The target is a MarR family transcriptional regulator from Enterobacteriaceae.

Target sequence: MLDKLGLTYPQYLVMITLWNQDGRTVKELGGILFLESSTLTPLLKRLESAGLITRTRNPKDEREVLIHLTEKGDTLKIEASNITRCIVDTLGMDADAVADIKSSVDKIRDRLHRAQRPDN

Starting minibinder sequence: SDDEDDEDEEELNKEFNKILKVKYKIAKKLGEEDQAKILKQAIDEGITYKEFQKAFLNGDPDSELGKLPAALQFLFAELDFLQ

Modelled complex:
């Protein structure tokens, strides 16, 4: 399925993250994806070479690199959304089932967030 | 203390197990066999939320349990994309 997008799974995850919010730093992407810079940088270079993203210096802090979707990269989300919808439909998940699992995810995410305070 | 909020912990284990199963199905559909293997093993072993939390906070990223946090972070991103 990802072959139709021309993406490996790690590349797809980078793109999903940017489709949710563009203009993230390389550091932010690494934190979200649990990827070391040594792993993430080659993925970003491949996406840039494919014309899907750009890498630019942060105008507010030139030591940071910002990642932005190109028009080609942004347009690709339409096809990706169709693939993802097909996957969840194949699993038998309608909109209510998706909302239910997202509620469960939010509960777990909230608990993990509180747990990052080691003395509570 | 392990005795605090035992009822809440049992609910969290149910919610966590549901999340693992959904992510496993998605990983299988995407052909992500490495991710699917990690998730399947966690489901079969009955990994609890507390075990996952410990792995998330202090886990060895090279261990199979320590790879689970990354797999679930991807689920958060995937579901946010769907709406």
């Amino acid at each position: 399925m990802l072959d139709k997008l021309g993406l490996t799974y790690p590349q797809y995850l980078v793109m999903i993250t940017l489709w949710n919010q563009d203009g993230r730093t390389v550091k932010e992407l690494g934190g979200i994806l649990f990827l070391e810079s040594s792993t993430l940088t080659p993925l970003l270079k491949r996406l840039e070479s494919a014309g899907l993203i750009t890498r630019t210096r942060n105008p507010k802090d030139e030591r940071e690199v910002l990642i932005h979707l190109t028009e080609k990269g942004d347009t690709l989300k339409i096809e990706a959304s169709n693939i993802t919808r097909c996957i969840v439909d194949t699993l038998g998940m309608d909109a209510d089932a998706v909302a239910d699992i997202k509620s469960s995810v939010d509960k777990i995410r909230d608990r993990l967030h509180r747990a990052q305070r080691p003395d509570n | 203390s392990d005795d605090e909020d035992d009822e809440d912990e049992e609910e969290l284990n149910k919610e966590f197990n549901k999340i693992l199963k959904v992510k496993y199905k998605i990983a299988k559909k995407l052909g992500e066999e490495d991710q699917a293997k990690i998730l399947k093993q966690a489901i079969d072993e009955g990994i609890t939320y507390k075990e996952f939390q410990k792995a998330f906070l202090n886990g060895d990223p090279d261990s199979e349990l320590g790879k689970l946090p990354a797999a679930l972070q991807f689920l958060f991103a995937e579901l946010d994309f769907l709406q």

All structures and binding outcomes here are computational predictions, not measurements.

## Variant 1: E32D, Y49I, E78A, L79N

Introduce E32D, Y49I, E78A and L79N, and what you get is a decline in predicted binding. Binder Leu79 lies against target Ile101, Lys102 and Val105, whereas the polar Asn79 finds no stable partner. The mutations at 32 and 78 give up contacts with target Tyr9, while Ile49 still reaches target Ile108 and Arg111. Lost hydrophobic packing at 79 is a plausible cause, though it is not isolated. The starting design remains the baseline.

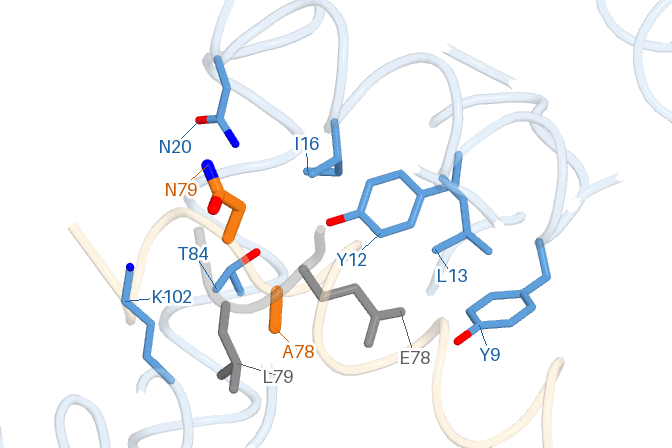
L79N and E78A near target Tyr9, Leu13, Thr84 and Lys102, with old side chains gray, new ones orange and target residues blue. In every panel, a dashed line is a polar contact in that particular model; only those that persist from model to model count as bonds in the text.

## Variant 2: F74R

Here's what F74R does to this binder: it keeps predicted affinity about the same. Binder Phe74 rests on target Tyr9 and Leu13. Arginine keeps Leu13, trades Tyr9 for Leu33, and hydrogen-bonds to the target backbone at Leu33 and Phe34. In this setting, the new bonds may only offset the lost aromatic packing. The baseline stands.

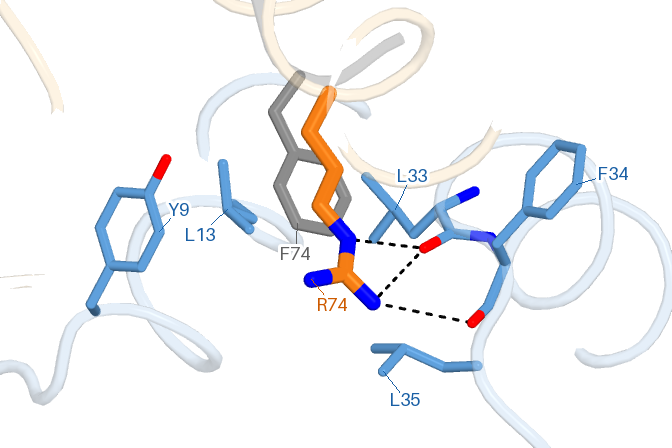
F74R beside target Tyr9, Leu13, Leu33 and Phe34.

## Variant 3: E32Q, Q73M, F76Y

Looking at E32Q, Q73M and F76Y, the computed binding verdict is neutral. Binder Gln32 stays on target Tyr9, and Met73 touches target Arg109 as well as Phe34. Tyr76 keeps target Val105 but exchanges Arg109 for Lys102 and Asp106. Binder Asp80 loses its salt bridge to target Arg109, so gains and losses may cancel. The variant is set aside.

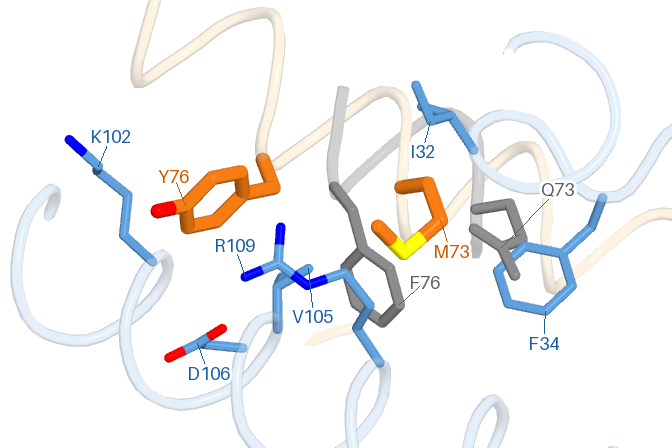
F76Y and Q73M with target Phe34, Lys102, Val105, Asp106 and Arg109.

## Variant 4: E11F, I19K, F52Y

Introducing E11F, I19K and F52Y is predicted to lower binding sharply. The complex cannot be modelled reliably, so the new contacts are unknown. In the baseline, binder Glu11 pairs with target Lys107, Phe52 meets target Leu112, and Ile19 sits against target Ser104, Val105 and Ile108. Burying a lysine charge in that largely nonpolar patch is a likely problem, but the other mutations may contribute. None is kept.

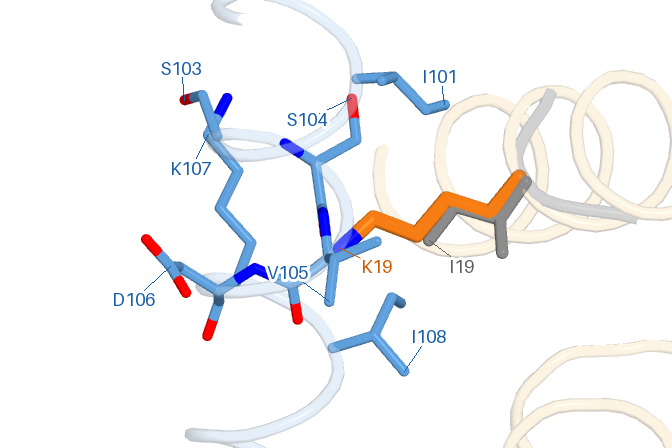
I19K laid onto the baseline pose, near target Ile101, Ser104, Val105 and Ile108.

## Variant 5: K29L, E32Q, F76Y, L82M

The binder is altered by K29L, E32Q, F76Y and L82M, and its predicted grip on the target tightens. In the binder's first helix, Leu29 retains the lysine's contacts with target Thr90 and Leu91 and adds Ile87, a natural partner for leucine. Met82 keeps target Thr84 and Val88, Gln32 keeps target Tyr9, and Tyr76 adds target Asp106. Since E32Q and F76Y also appear in the neutral variant 3, K29L or L82M may matter more, though neither is tested alone. All four enter the new baseline.

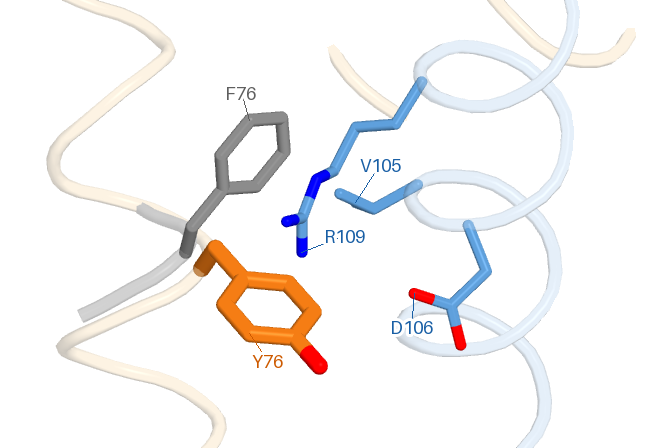
F76Y beside target Val105, Asp106 and Arg109.

## Variant 6: E11D

Introduce E11D and you get no real shift in modelled binding. Aspartate keeps the charge of binder Glu11 but is shorter, and the salt bridge to target Lys107 disappears. That bridge therefore seems to contribute little. The baseline retains Glu11.

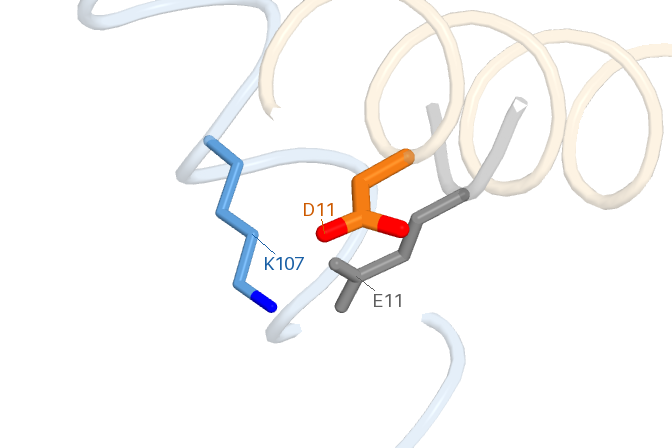
E11D with target Lys107.

## Variant 7: Y49D

Here's what Y49D does: it lowers predicted affinity. Tyr49, in the binder's third helix, covers target Ile108, Arg111 and Leu112. Aspartate holds none of them, and binder Gln53 also loses target Ala115. A small charged group apparently cannot replace the ring's broad packing surface, even with a target arginine in that patch. Tyr49 stays.

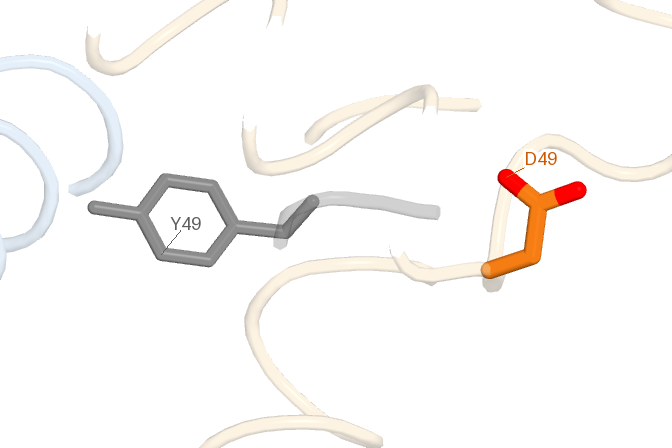
Y49D with the old binder laid onto the new pose, and no target residue close enough to draw.

## Variant 8: K23S

For K23S, the predicted binding verdict is neutral. Binder Lys23 hydrogen-bonds to target Tyr9, while serine makes no lasting contact. The neighbours adjust, with binder Leu30 leaving that tyrosine and binder Phe74 meeting it. The bond appears dispensable or readily compensated. The baseline is unchanged.

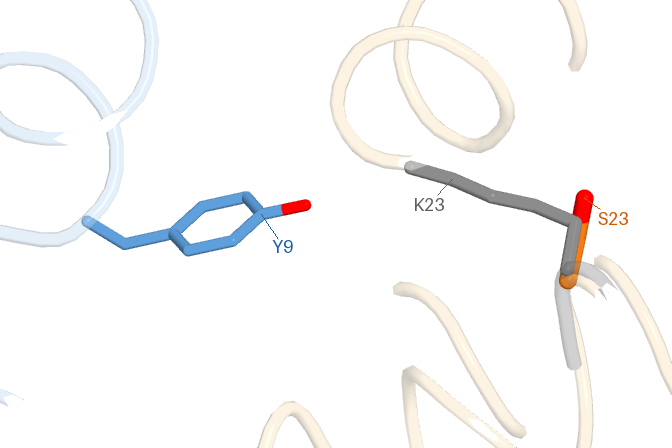
K23S with target Tyr9.

## Variant 9: K23V

Introducing K23V is expected to leave binding intact. Valine cannot make the lysine's hydrogen bond to target Tyr9, and binder Glu78 loses its own bond to that residue too. With both serine and valine tolerated, position 23 seems to carry little of the interface. Lys23 remains in the baseline.

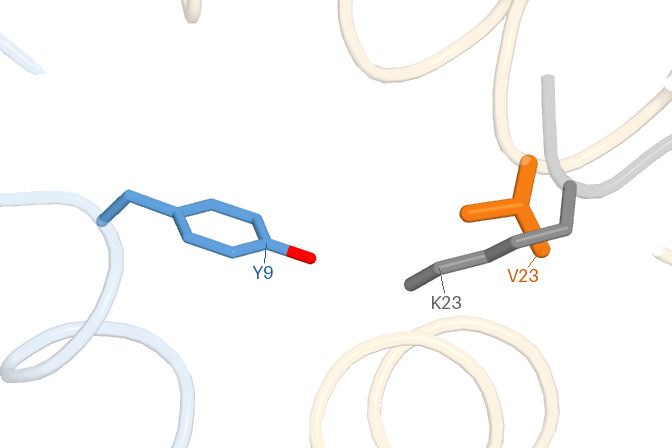
K23V with target Tyr9.

## Variant 10: E11D, F52Y, Q53Y, A70L

The binder is altered by E11D, F52Y, Q53Y and A70L, and its modelled grip loosens. Binder Leu70 gains packing against target Leu33 and Phe34, but neither new tyrosine keeps the contacts that Phe52 and Gln53 make around target Leu112 and Ala115. Binder Phe56 and Leu57 also lose contacts along that stretch. Because E11D alone is neutral, disruption of the binder's third helix at the interface is the likelier explanation. The variant is dropped.

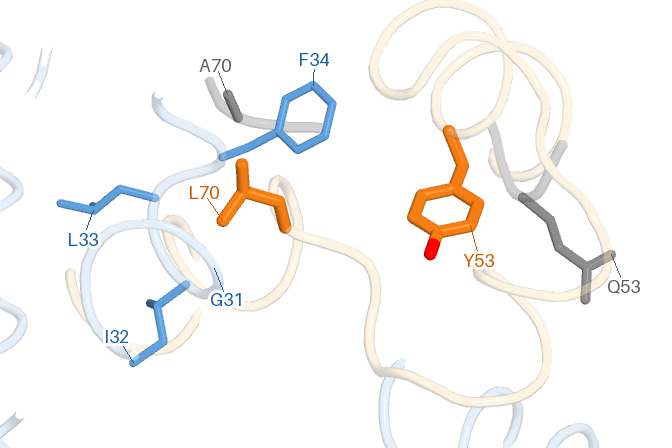
Q53Y and A70L with the old binder laid onto the new pose, showing target Gly31, Ile32, Leu33 and Phe34.

## Variant 11: F16A, K18R, Q32R

Introduce F16A, K18R and Q32R, and predicted binding declines. Binder Arg18 keeps target Ile101 but lacks the lysine's bonds to Asp100 and Ser104, while Arg32 still meets target Tyr9. Binder residue 16 only grazes target Ile108 in either form, yet removing its ring could weaken the binder's own packing. Binder Phe52 also leaves target Leu112. These effects cannot be separated, and the baseline stands.

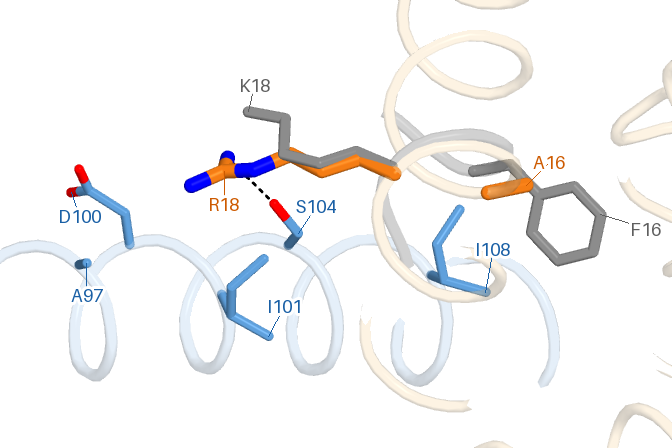
K18R and F16A near target Asp100, Ile101, Ser104 and Ile108.

## Variant 12: L29M, L75E, Q83E

Here's what L29M, L75E and Q83E do together: they leave computed affinity roughly unchanged. Binder Met29 keeps target Ile87 and Thr90 and swaps Leu91 for Met1, remaining a hydrophobic partner for that patch. Glu75 gives up target Val105, and Glu83 loses a hydrogen bond to target Lys102. Those contacts may be minor, or their loss may be offset. Nothing is carried forward.

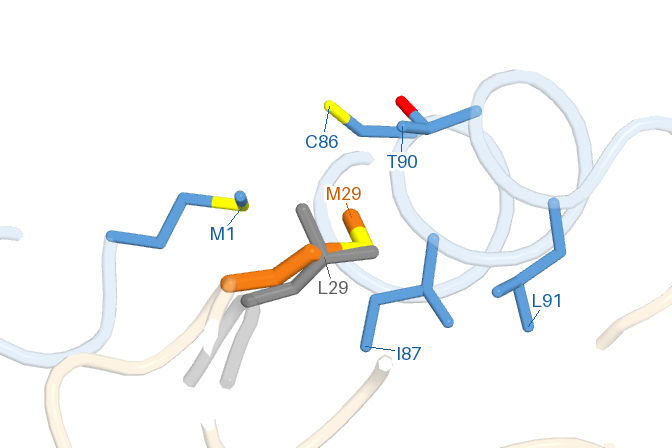
L29M among target Met1, Ile87, Thr90 and Leu91.

## Variant 13: L12E, F56L, D80P

Looking at L12E, F56L and D80P, the predicted verdict is unfavorable. Binder Glu12 adds a salt bridge to target Arg111, and Leu56 still touches target Leu112. Pro80 meets target Asn20 but forfeits the aspartate's salt bridge to target Lys102. Proline may also distort the binder's fourth helix, which would fit the contacts lost by its neighbours Leu79 and Phe81, although no single cause is established. The baseline is retained.

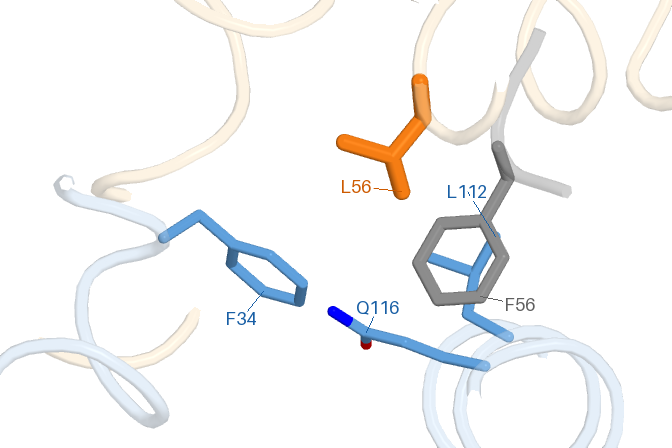
F56L with target Phe34, Leu112 and Gln116.

## Variant 14: F74R

The binder is altered by F74R, now alongside the mutations of variant 5, and its predicted grip tightens. Here binder Phe74 touches target Leu13 and Leu33. Arginine keeps Leu13 and hydrogen-bonds to the target backbone at Leu33 and Phe34, where a helix gives way to a loop and carbonyls tend to be available. Binder Asp80 also gains a bond to target Asn20.

Unlike in variant 2, Phe74 has no contact with target Tyr9 to surrender, which may explain why the same mutation now pays. Arg74 joins the baseline.

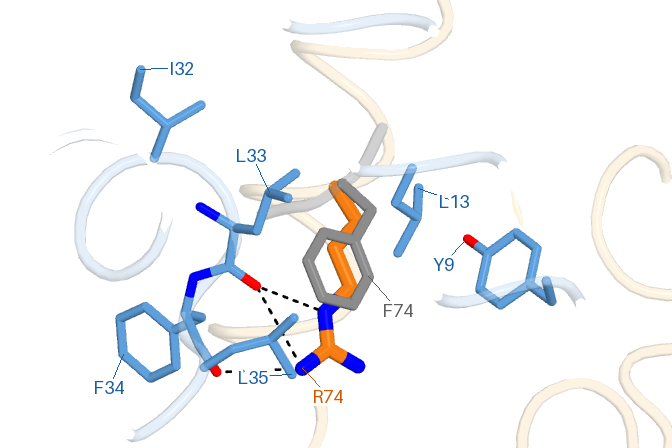
F74R near target Tyr9, Leu13, Ile32, Leu33 and Phe34.

## Variant 15: L72H

Introduce L72H and what you get is weaker predicted binding. Both side chains only skim target Val105 and Ile108, so direct contacts explain little. Next door, binder Gln73 and Arg74 lose hydrogen bonds to the target backbone at Ile32 and Phe34, respectively. A polar ring in these nonpolar surroundings may shift the binder's fourth helix. Histidine is not adopted.

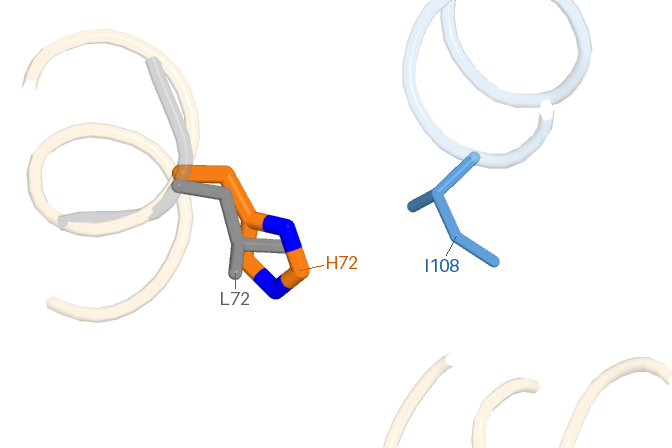
L72H with target Ile108.

## Variant 16: K18R, F56Y, L72F

Here's what K18R, F56Y and L72F do to this binder: they raise predicted affinity. Binder Phe72 settles against target Ile108, which leucine scarcely reaches, and binder Pro69 gains target Phe34. Arg18 keeps target Ile101, while Tyr56 keeps target Leu112 but loses Gln116. A larger nonpolar ring at 72 plausibly fills space without histidine's polarity, though the gain belongs to the three mutations together. All enter the baseline.

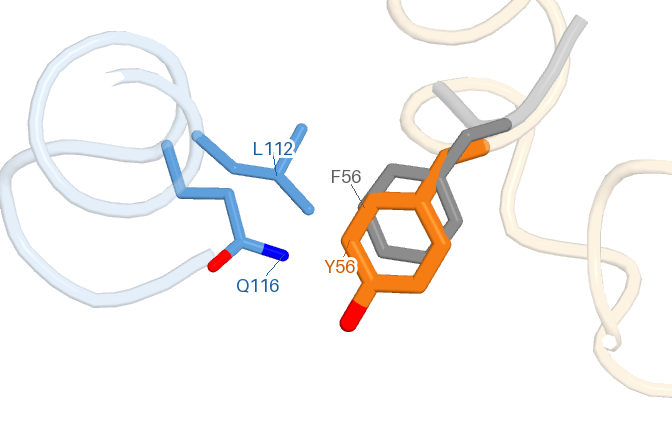
F56Y with target Leu112 and Gln116.

## Variant 17: Q53E

For Q53E, the modelled binding verdict is neutral. Binder Gln53 touches target Leu112 and Ala115, and the similarly sized glutamate retains only Ala115. A charge seems tolerable here, near the end of the target helix, but brings no advantage. Gln53 stays.

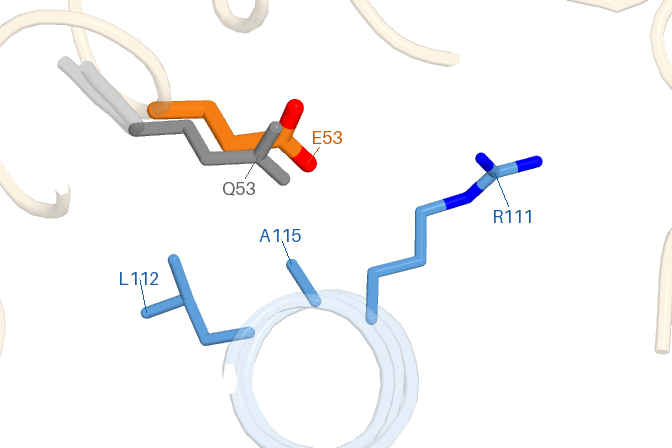
Q53E near target Arg111, Leu112 and Ala115.

## The final design

The best design overall is variant 16, which carries K18R, K29L, E32Q, F56Y, L72F, F74R, F76Y and L82M. It is predicted to bind far better than the starting design, and its interface is modelled with confidence.

Final sequence: SDDEDDEDEEELNKEFNRILKVKYKIAKLLGQEDQAKILKQAIDEGITYKEFQKAYLNGDPDSELGKLPAAFQRLYAELDFMQ

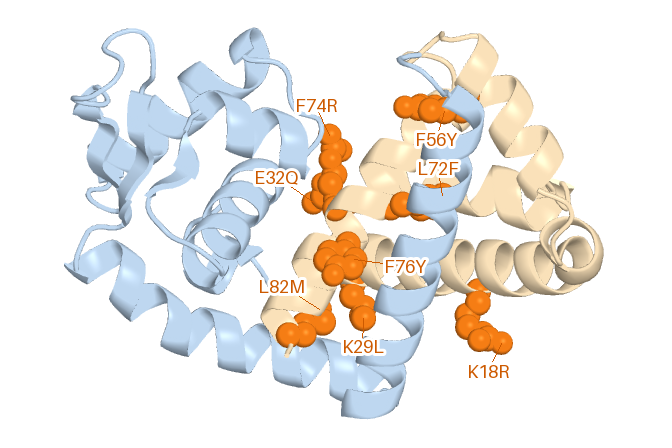
The final complex, with the target pale blue, the binder pale orange and side chains that differ from the start as orange spheres.

## What this target wants

The predictions favor broad hydrophobic coverage of the target helix running from Ile101 to Ala115. Binder Ile19, Tyr49, Phe52, Phe72 and Leu79 supply much of it, and these positions appear to need bulky aliphatic or aromatic side chains. Single mutations support this at 49 and 72, while the evidence elsewhere comes from combinations. A second patch, around target Thr84, Ile87 and Leu91, suits leucine or methionine at binder positions 29 and 82. Binder Phe81 packs extensively around target Ile16 and Trp19, but is never varied.

Among polar contacts, the predictions favor arginine at binder position 74 bonding to the target backbone at Leu33 and Phe34, with a benefit that depends on the surrounding sequence. The salt bridge from binder Glu11 and the hydrogen bond from binder Lys23 appear expendable.

The clearest things to avoid in the binder are aspartate at 49 and histidine at 72. Lysine at 19, asparagine at 79, tyrosine at 52 or 53, alanine at 16 and proline at 80 are also suspect, although each is seen only alongside other mutations. Overall, the predictions favor preserving nonpolar packing first and adding hydrogen bonds where they cost little of it.